Reshaping an antibody against a ribosomal eL8-family domain

The surface this antibody covers is mostly helical, formed by the helix at the start of the target chain and two helical stretches farther along. The target is a ribosomal protein eL8/eL30/eS12/Gadd45 domain-containing protein from Peptostreptococcaceae, possibly just one domain of it. All structures and binding effects here are predicted by computer, and none has been measured.

Target sequence: MKSSVLTLLGFAAKSGNLVTGEDALVNEIRRNSLRLLIIAQDASDNTKKKLSDKAKSYGVDFYICFSKDEISRAIGKENRAAVGIKNAEFHKRLKELLGGEPYVKDKGI

Starting antibody Fv: VH: EVQLVESGGGVVQPGRSLRLSCAASGFTSSFGLDHWVRQAPGKGLEWVAVILTDVGVAYYADSVKGRFTISRDNSKSTLYLQMNNLRAEDTAVYYCARTDLGSEYDYESPSVTFDYWGQGTLVTVSS VL: QSVLTQPPSVSAAPGQKVTISCSGSSSIMGYAGVSWYQQLPGTAPKLLIYDNSKRPSGIPDRFSGSKSGTSATLGITGLQTGDEADYYCGTDDNSGDPYVFGGGTKLTVL

In silico complex, binder last:
Amino acid sequence: MKSSVLTLLGFAAKSGNLVTGEDALVNEIRRNSLRLLIIAQDASDNTKKKLSDKAKSYGVDFYICFSKDEISRAIGKENRAAVGIKNAEFHKRLKELLGGEPYVKDKGI
Amino acid sequence: EVQLVESGGGVVQPGRSLRLSCAASGFTSSFGLDHWVRQAPGKGLEWVAVILTDVGVAYYADSVKGRFTISRDNSKSTLYLQMNNLRAEDTAVYYCARTDLGSEYDYESPSVTFDYWGQGTLVTVSS
Amino acid sequence: QSVLTQPPSVSAAPGQKVTISCSGSSSIMGYAGVSWYQQLPGTAPKLLIYDNSKRPSGIPDRFSGSKSGTSATLGITGLQTGDEADYYCGTDDNSGDPYVFGGGTKLTVL
Repeated sequence: MKSSVLTLLGFAAKSGNLVTGEDALVNEIRRNSLRLLIIAQDASDNTKKKLSDKAKSYGVDFYICFSKDEISRAIGKENRAAVGIKNAEFHKRLKELLGGEPYVKDKGI
Repeated sequence: EVQLVESGGGVVQPGRSLRLSCAASGFTSSFGLDHWVRQAPGKGLEWVAVILTDVGVAYYADSVKGRFTISRDNSKSTLYLQMNNLRAEDTAVYYCARTDLGSEYDYESPSVTFDYWGQGTLVTVSS
Repeated sequence: QSVLTQPPSVSAAPGQKVTISCSGSSSIMGYAGVSWYQQLPGTAPKLLIYDNSKRPSGIPDRFSGSKSGTSATLGITGLQTGDEADYYCGTDDNSGDPYVFGGGTKLTVL
């Protein structure tokens, strides 16, 4: 369970430190400005594949966790399947709370 | 024993500056959200500012943005509020408060709560 | 407006039950959990209820909370004279101020 993560995402949203929207996330990844990506477990397969493939290509840490509902409620938005962080200190703290290695495409996936 | 102790309140003239301090002790983790919340005499609670400890990202109520600065000295576990260009409407008791993010919560609806409070320090802005 | 509305006052006799309401727009009340704070005369607020209905350790079960739609309710049973205080609801406002409080309710125990 990662409730402190969801609370911290809510604060990131309030403080203008959260990126959401698939096009915005892809743009930030391409600009090498996104440090962390969280994709909902119940995001469509197309969304998960598109975002995770892009993140892996650019070396962005990503996790597939939480539901769309949990993420959306935590950040005060509707129908959000993924969020991203640009700030290095938010990235560090979220990674600690998520309790491990990000999903990194070095294994035969 | 967990404690938050505010200091630095007093009587100042409009347009002047004042710095508040909040010393924290007894916490097993410093990770969380540190807040200032104020209460004008005879009025309700008003949130003022928040800082995420160790990260240093801050956010302000519109009524104080540009005039107040929240900061923290993590080595001293001390929270500050620098209040510049003070106005009569800033007259209030100022509380520091903390949201503890260092422990696991089992929640359906994650939210910010003010888990710990100091006893407050009075700021009076008067000619 | 991002305002949480509470009745200004309520009263009841010792041993009785009282409820205090807190209402707001769906943009405020639809996302984050509601918390309740007790402020005894001359003291700092204290957390009573979080996440709509949960009690921190040390809060007796005669304090209860619920939320339905855009309205939240604090219930206090077995009223004691020591319950005489101001009560505030609060919630996150992800569309406006980061956190908002209701105007407060003064409870008088007769």

Binder residues are marked HC (heavy chain) or LC (light chain), and unmarked residues belong to the target. Numbering runs sequentially along each chain rather than following an antibody scheme. Each round is built on and compared with the current lead, initially the starting design.

1. The swaps are HC p.Val55Ile and LC p.Asp92Phe/p.Asn94Thr. HC Val55, in CDR-H2, rests against Glu89 and Phe90. In CDR-L3, LC Asp92 forms a salt bridge with Lys14, while LC Asn94 hydrogen-bonds to Lys14 and touches Gly76. What does this do to predicted binding? It strengthens it, giving a new lead. HC Ile55 also reaches Arg93, LC Phe92 meets Thr7 and Phe11, and LC Thr94 bonds to Lys14 through backbone. Added nonpolar contact may outweigh the lost salt bridge, though no single swap can take the credit.

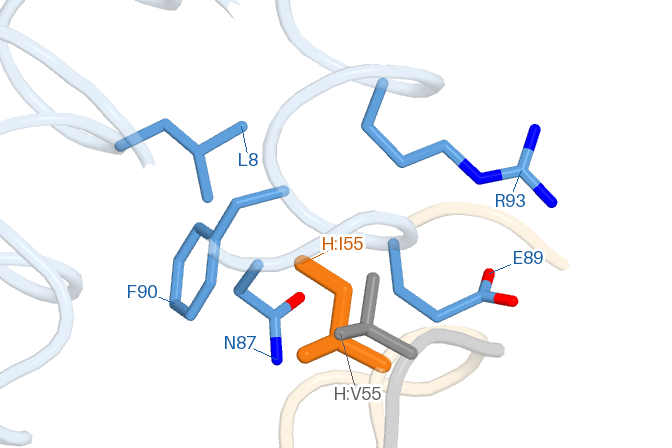
HC p.Val55Ile near Glu89, Phe90 and Arg93, with the old side chain gray, the new one orange and target residues blue. Here and below, any dashes link polar atoms that lie close in one sampled model; the discussion ignores those that don't recur across predictions.

2. Take LC p.Tyr31Trp/p.Gly96Ala. LC Tyr31, in CDR-L1, lies against Arg73 and Ala74, and LC Gly96 makes a backbone hydrogen bond to Lys14. Does predicted binding rise? No, it stays flat, and the lead stands. Both replacements keep the same contacts, so the extra bulk seems to add little.

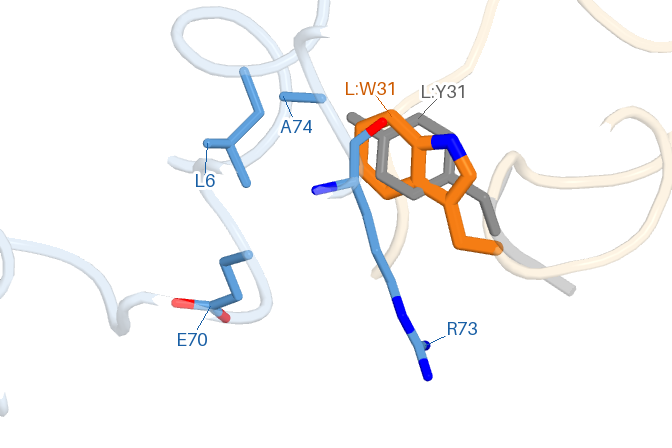
LC p.Tyr31Trp beside Glu70, Arg73 and Ala74.

3. Consider HC p.Asp54Thr/p.Ser109Thr. HC Asp54 forms a salt bridge with Arg93, and HC Ser109, in CDR-H3, grazes Ser3. Could you check whether the target gains a stronger predicted partner? It gets an equivalent one, and neither swap is kept. HC Thr54 hydrogen-bonds to Arg93, and HC Thr109 makes a backbone bond to Ser3. A neutral polar partner apparently serves Arg93 about as well as a charged one.

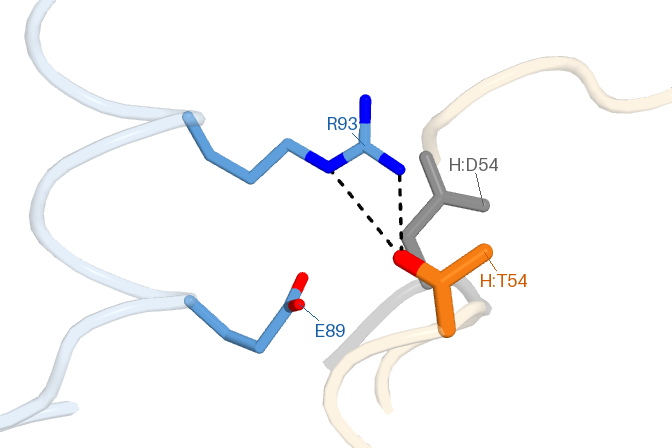
HC p.Asp54Thr with Glu89 and Arg93.

4. Now try HC p.Leu33Glu/p.Tyr59Thr with LC p.Phe92His. All three old residues touch Phe11. HC Tyr59 also lies against Lys14 and hydrogen-bonds to the backbone of Phe11 and Ser15, while LC Phe92 touches Thr7. Is the variant a stronger predicted binder or a weaker one? A far weaker one, and it is dropped. No reliable bound arrangement emerges, so new contacts cannot be described. Surrounding the Phe11 ring with charged or smaller polar groups plausibly removes its hydrophobic shelter.

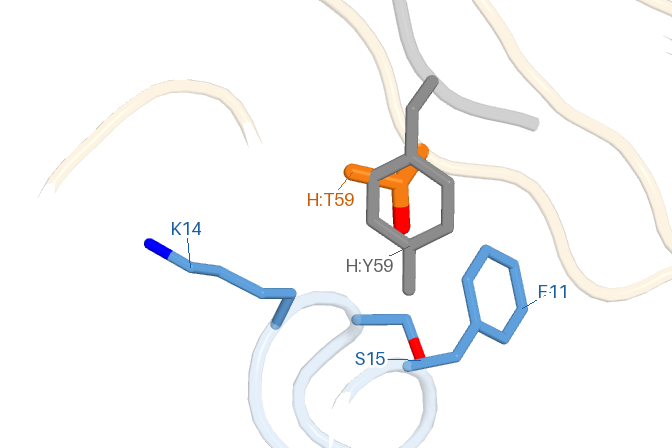
HC p.Tyr59Thr with Phe11, Lys14 and Ser15.

5. The pair here is HC p.Phe31Trp/p.Asp54Glu. HC Phe31, in CDR-H1, leans on Arg93 and Leu97, and HC Asp54 pairs with the charge of Arg93. What happens to modelled binding? Nothing notable, so the lead is unchanged. HC Trp31 trades Leu97 for Leu8, and HC Glu54 keeps the salt bridge. This patch seems to accommodate larger side chains of similar chemistry.

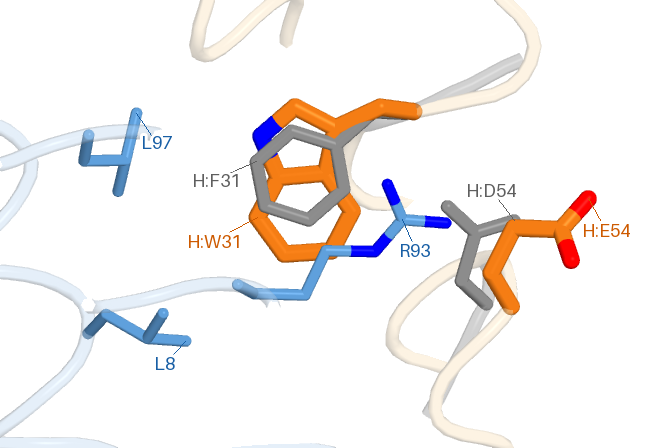
HC p.Phe31Trp/p.Asp54Glu around Leu8, Arg93 and Leu97.

6. Turn to CDR-H3 and HC p.Glu104Leu/p.Tyr105Ile/p.Tyr107Arg. HC Glu104 has no lasting target contact, HC Tyr105 brushes Met1, and HC Tyr107 skims Ser3 and Ser4. Does computed binding go up? No, it holds level, and the swaps are set aside. HC Leu104 and HC Ile105 only graze Met1, while HC Arg107 settles against Ser3. These side chains probably bury too little surface to matter much.

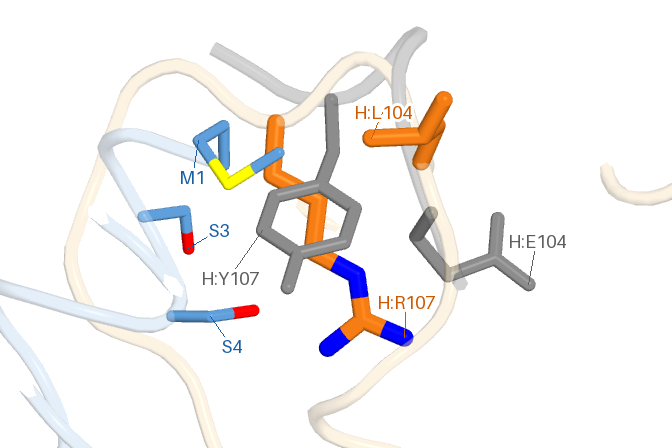
HC p.Glu104Leu/p.Tyr107Arg near Met1, Ser3 and Ser4.

7. The same loop receives HC p.Tyr107Ser/p.Glu108Asp. HC Tyr107 has only glancing contact with Ser3 and Ser4, and HC Glu108 holds nothing steadily. Would the target be expected to gain a stronger partner? Yes, and this becomes the current lead. HC Ser107 bonds backbone to backbone with Ser3, HC Asp108 forms a salt bridge with Lys2, and HC Pro110 gains contact with Thr7 and Ala74. Shorter side chains may let the loop sit closer to the helix.

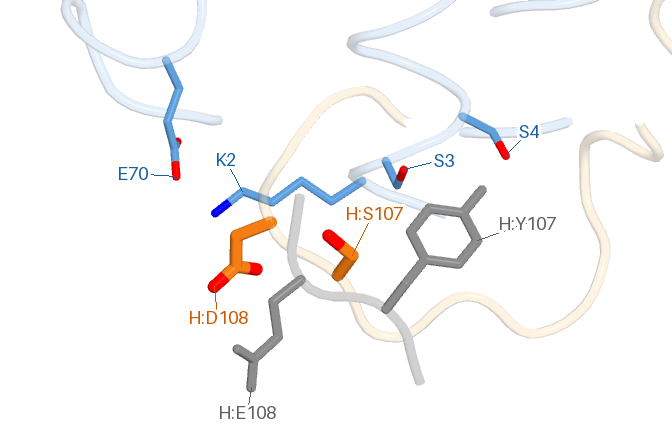
HC p.Tyr107Ser/p.Glu108Asp with Lys2, Ser3, Ser4 and Glu70.

8. In CDR-H2, try HC p.Thr53Val/p.Val57Ser. HC Thr53 makes no persistent target contact, and HC Val57 brushes Ser15, Asn17 and Phe90. Which describes the predicted binding, stronger or weaker? Stronger, and both swaps join the lead. HC Val53 still has no steady partner, HC Ser57 rests on Phe90, and LC Pro98 gains contact with Lys14. These small shifts do not clearly explain the gain.

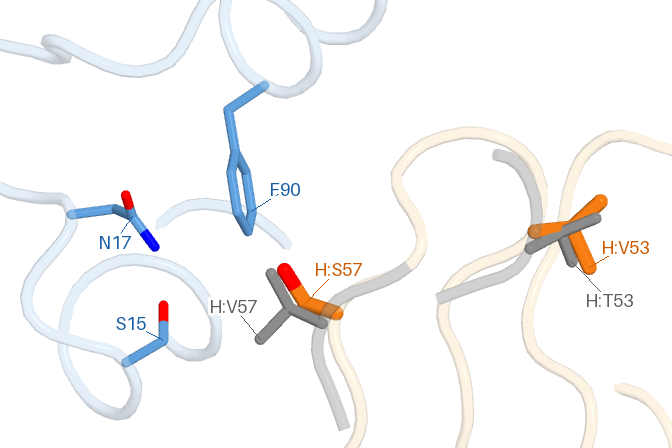
HC p.Thr53Val/p.Val57Ser near Ser15, Asn17 and Phe90.

9. Consider HC p.Leu33Ile/p.Tyr59Asp with LC p.Asp93Tyr. HC Leu33 touches Phe11, and LC Asp93 has a backbone bond to Lys14. HC Tyr59 covers Phe11, Lys14 and Ser15, hydrogen-bonding to Ser15 and the Phe11 backbone. How does predicted binding respond? It weakens, so the lead stays. HC Ile33 keeps Phe11, but HC Asp59 offers only a salt bridge to Lys14, and LC Tyr93 has no steady contact. The charge pair probably cannot replace the ring and its hydrogen bonds, although the other swaps may share the blame.

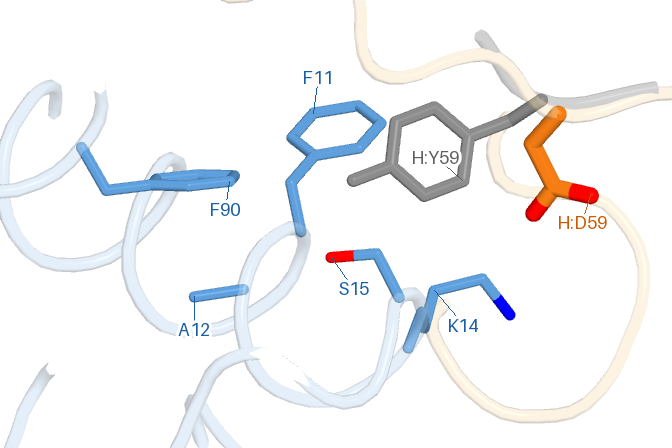
HC p.Tyr59Asp facing Phe11, Lys14 and Ser15.

10. The swaps HC p.Ile55Val and LC p.Thr94Asn restore two starting residues. HC Ile55 spans Glu89, Phe90 and Arg93, while LC Thr94 touches Ala74 and bonds to Lys14 through backbone. Does modelled binding rise? No, it falls sharply, and the variant is discarded. HC Val55 loses Arg93, LC Asn94 turns to Ala74 and Ile75, and LC Phe92 loses Lys14. This suggests that at least one of these positions contributes to the gain in round 1.

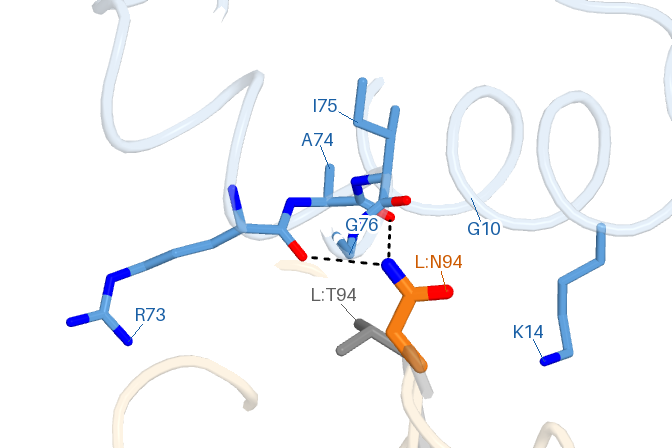
LC p.Thr94Asn among Lys14, Ala74, Ile75 and Gly76.

11. Take HC p.Leu101Phe/p.Gly102Ala in CDR-H3. HC Leu101 lies against Ser4 and Leu8, and HC Gly102 makes a backbone bond to Ser4. Can you tell whether the target gets a stronger predicted partner? It gets a comparable one, leaving the lead in place. HC Phe101 adds Thr7, while HC Ala102 loses its hold on Ser4. The two effects may cancel.

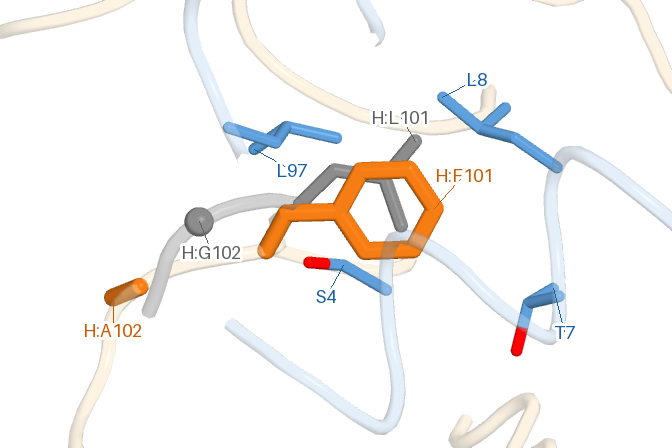
HC p.Leu101Phe/p.Gly102Ala beside Ser4, Thr7 and Leu8.

12. Now combine HC p.Tyr59Arg with LC p.Tyr31Trp. HC Tyr59 packs and hydrogen-bonds along Phe11, Lys14 and Ser15, and LC Tyr31 touches Leu6, Glu70 and Arg73. Is this a stronger or a weaker binder in the model? A much weaker one, and it is not kept. HC Arg59 still touches Phe11 and Lys14 but loses the hydrogen bonds and brings positive charge beside the lysine. LC Trp31 loses Leu6, and LC Phe92 slips off Phe11 and Lys14. Since LC Trp31 is tolerated on an earlier lead in round 2, the arginine is the likelier cause.

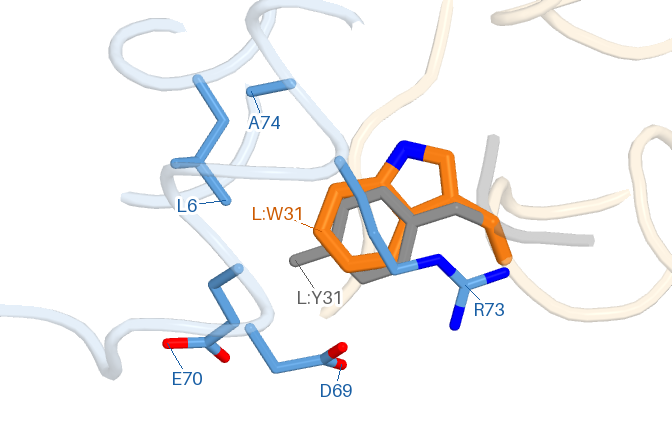
LC p.Tyr31Trp with Leu6, Glu70 and Arg73.

13. CDR-L3 receives LC p.Thr94Asn/p.Pro98Tyr. LC Thr94 touches Ala74 and makes a backbone bond to Lys14, while LC Pro98 sits against Phe11 and Lys14. What does the pair do to expected binding? It weakens it, and the lead holds. LC Asn94 reaches Arg73 and Gly76, and LC Tyr98 keeps the proline's partners. However, the binder shifts, parting HC Tyr59 from Phe11 and HC Ile55 from Arg93. A bulky ring replacing rigid proline may force that movement, though LC Asn94 also accompanies the drop in round 10.

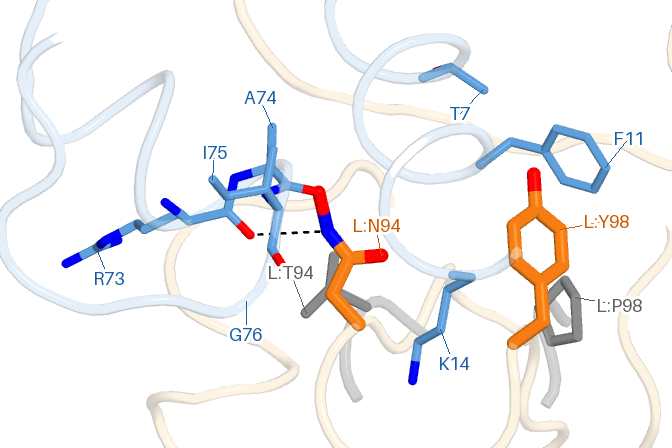
LC p.Thr94Asn/p.Pro98Tyr around Phe11, Lys14, Arg73 and Gly76.

14. Try HC p.Ile55Val/p.Asp108Ser with LC p.Ser95Val. HC Ile55 touches Glu89, Phe90 and Arg93, HC Asp108 forms a salt bridge with Lys2, and LC Ser95 brushes Lys14. Does predicted binding climb? No, it falls, and these swaps are left behind. HC Val55 again misses Arg93, HC Ser108 cannot make the salt bridge, and LC Val95 only skims Lys14 and Gly76. Either lost contact could account for the decline.

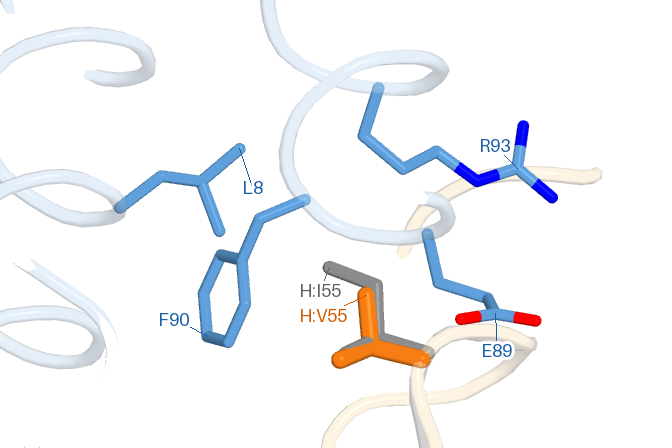
HC p.Ile55Val with Glu89, Phe90 and Arg93.

15. Consider HC p.Tyr105Ser with LC p.Ile28Asn/p.Tyr31Ser. HC Tyr105 grazes Met1, LC Ile28 has no stable target contact, and LC Tyr31 lies against Leu6, Glu70 and Arg73. Would you expect the target to gain a stronger partner? In the prediction it does, making this the current lead. HC Ser105 and LC Asn28 add little or no direct contact, and LC Ser31 keeps only Arg73. HC Asp108 now forms a salt bridge and a backbone bond with Arg73, despite approaching the like charge of Glu70. Removing the LC Tyr31 ring may make room for this, but that swap is not tested alone.

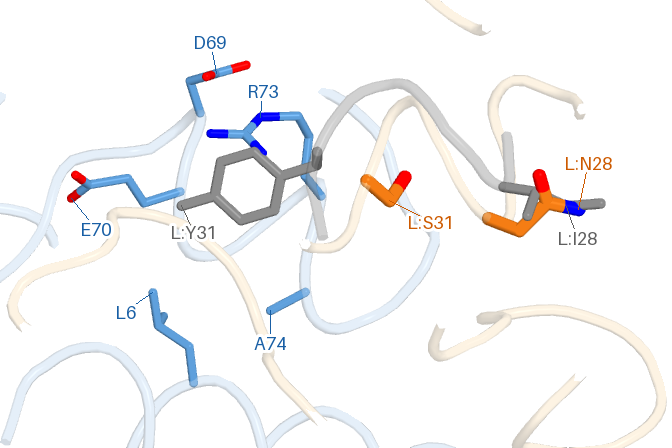
LC p.Ile28Asn/p.Tyr31Ser with Leu6, Glu70, Arg73 and Ala74.

The best design overall comes from round 15 and carries the swaps of rounds 1, 7, 8 and 15. It is predicted to bind far better than the start, with a confidently modelled interface.

Final Fv: VH: EVQLVESGGGVVQPGRSLRLSCAASGFTSSFGLDHWVRQAPGKGLEWVAVILVDIGSAYYADSVKGRFTISRDNSKSTLYLQMNNLRAEDTAVYYCARTDLGSESDSDSPSVTFDYWGQGTLVTVSS VL: QSVLTQPPSVSAAPGQKVTISCSGSSSNMGSAGVSWYQQLPGTAPKLLIYDNSKRPSGIPDRFSGSKSGTSATLGITGLQTGDEADYYCGTFDTSGDPYVFGGGTKLTVL

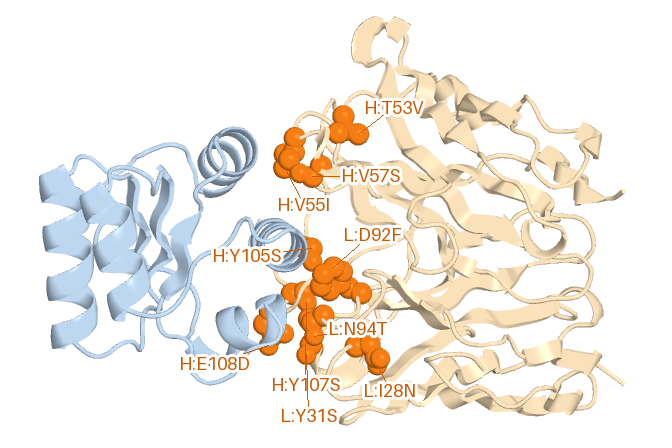
The whole final complex, with the target pale blue, the binder pale orange and side chains that differ from the start as orange spheres.

What does this target want from a binder? The predictions favor a nonpolar enclosure for Phe11, supplied by HC Leu33, HC Val50, HC Leu52, HC Tyr59, HC Val112, LC Phe92 and LC Pro98. Tyrosine suits HC 59 because it offers both a ring and a hydrogen-bonding tip. Lys14 is held by packing and CDR-L3 backbone bonds, with threonine favored over asparagine at LC 94. Near Phe90 and Arg93, the models favor isoleucine's reach at HC 55 and accept an acidic or hydroxyl side chain at HC 54. Toward the start of the target chain and Arg73, they favor short side chains: aspartate at HC 108 and serine at HC 105, HC 107 and LC 31.

The predictions argue against burying charge beside Phe11, replacing HC Tyr59 or putting bulk at LC 98, while larger rings at HC 31, HC 101 and LC 31 bring no evident gain. Because every round combines swaps, these preferences are firmer as patterns than as verdicts on single residues.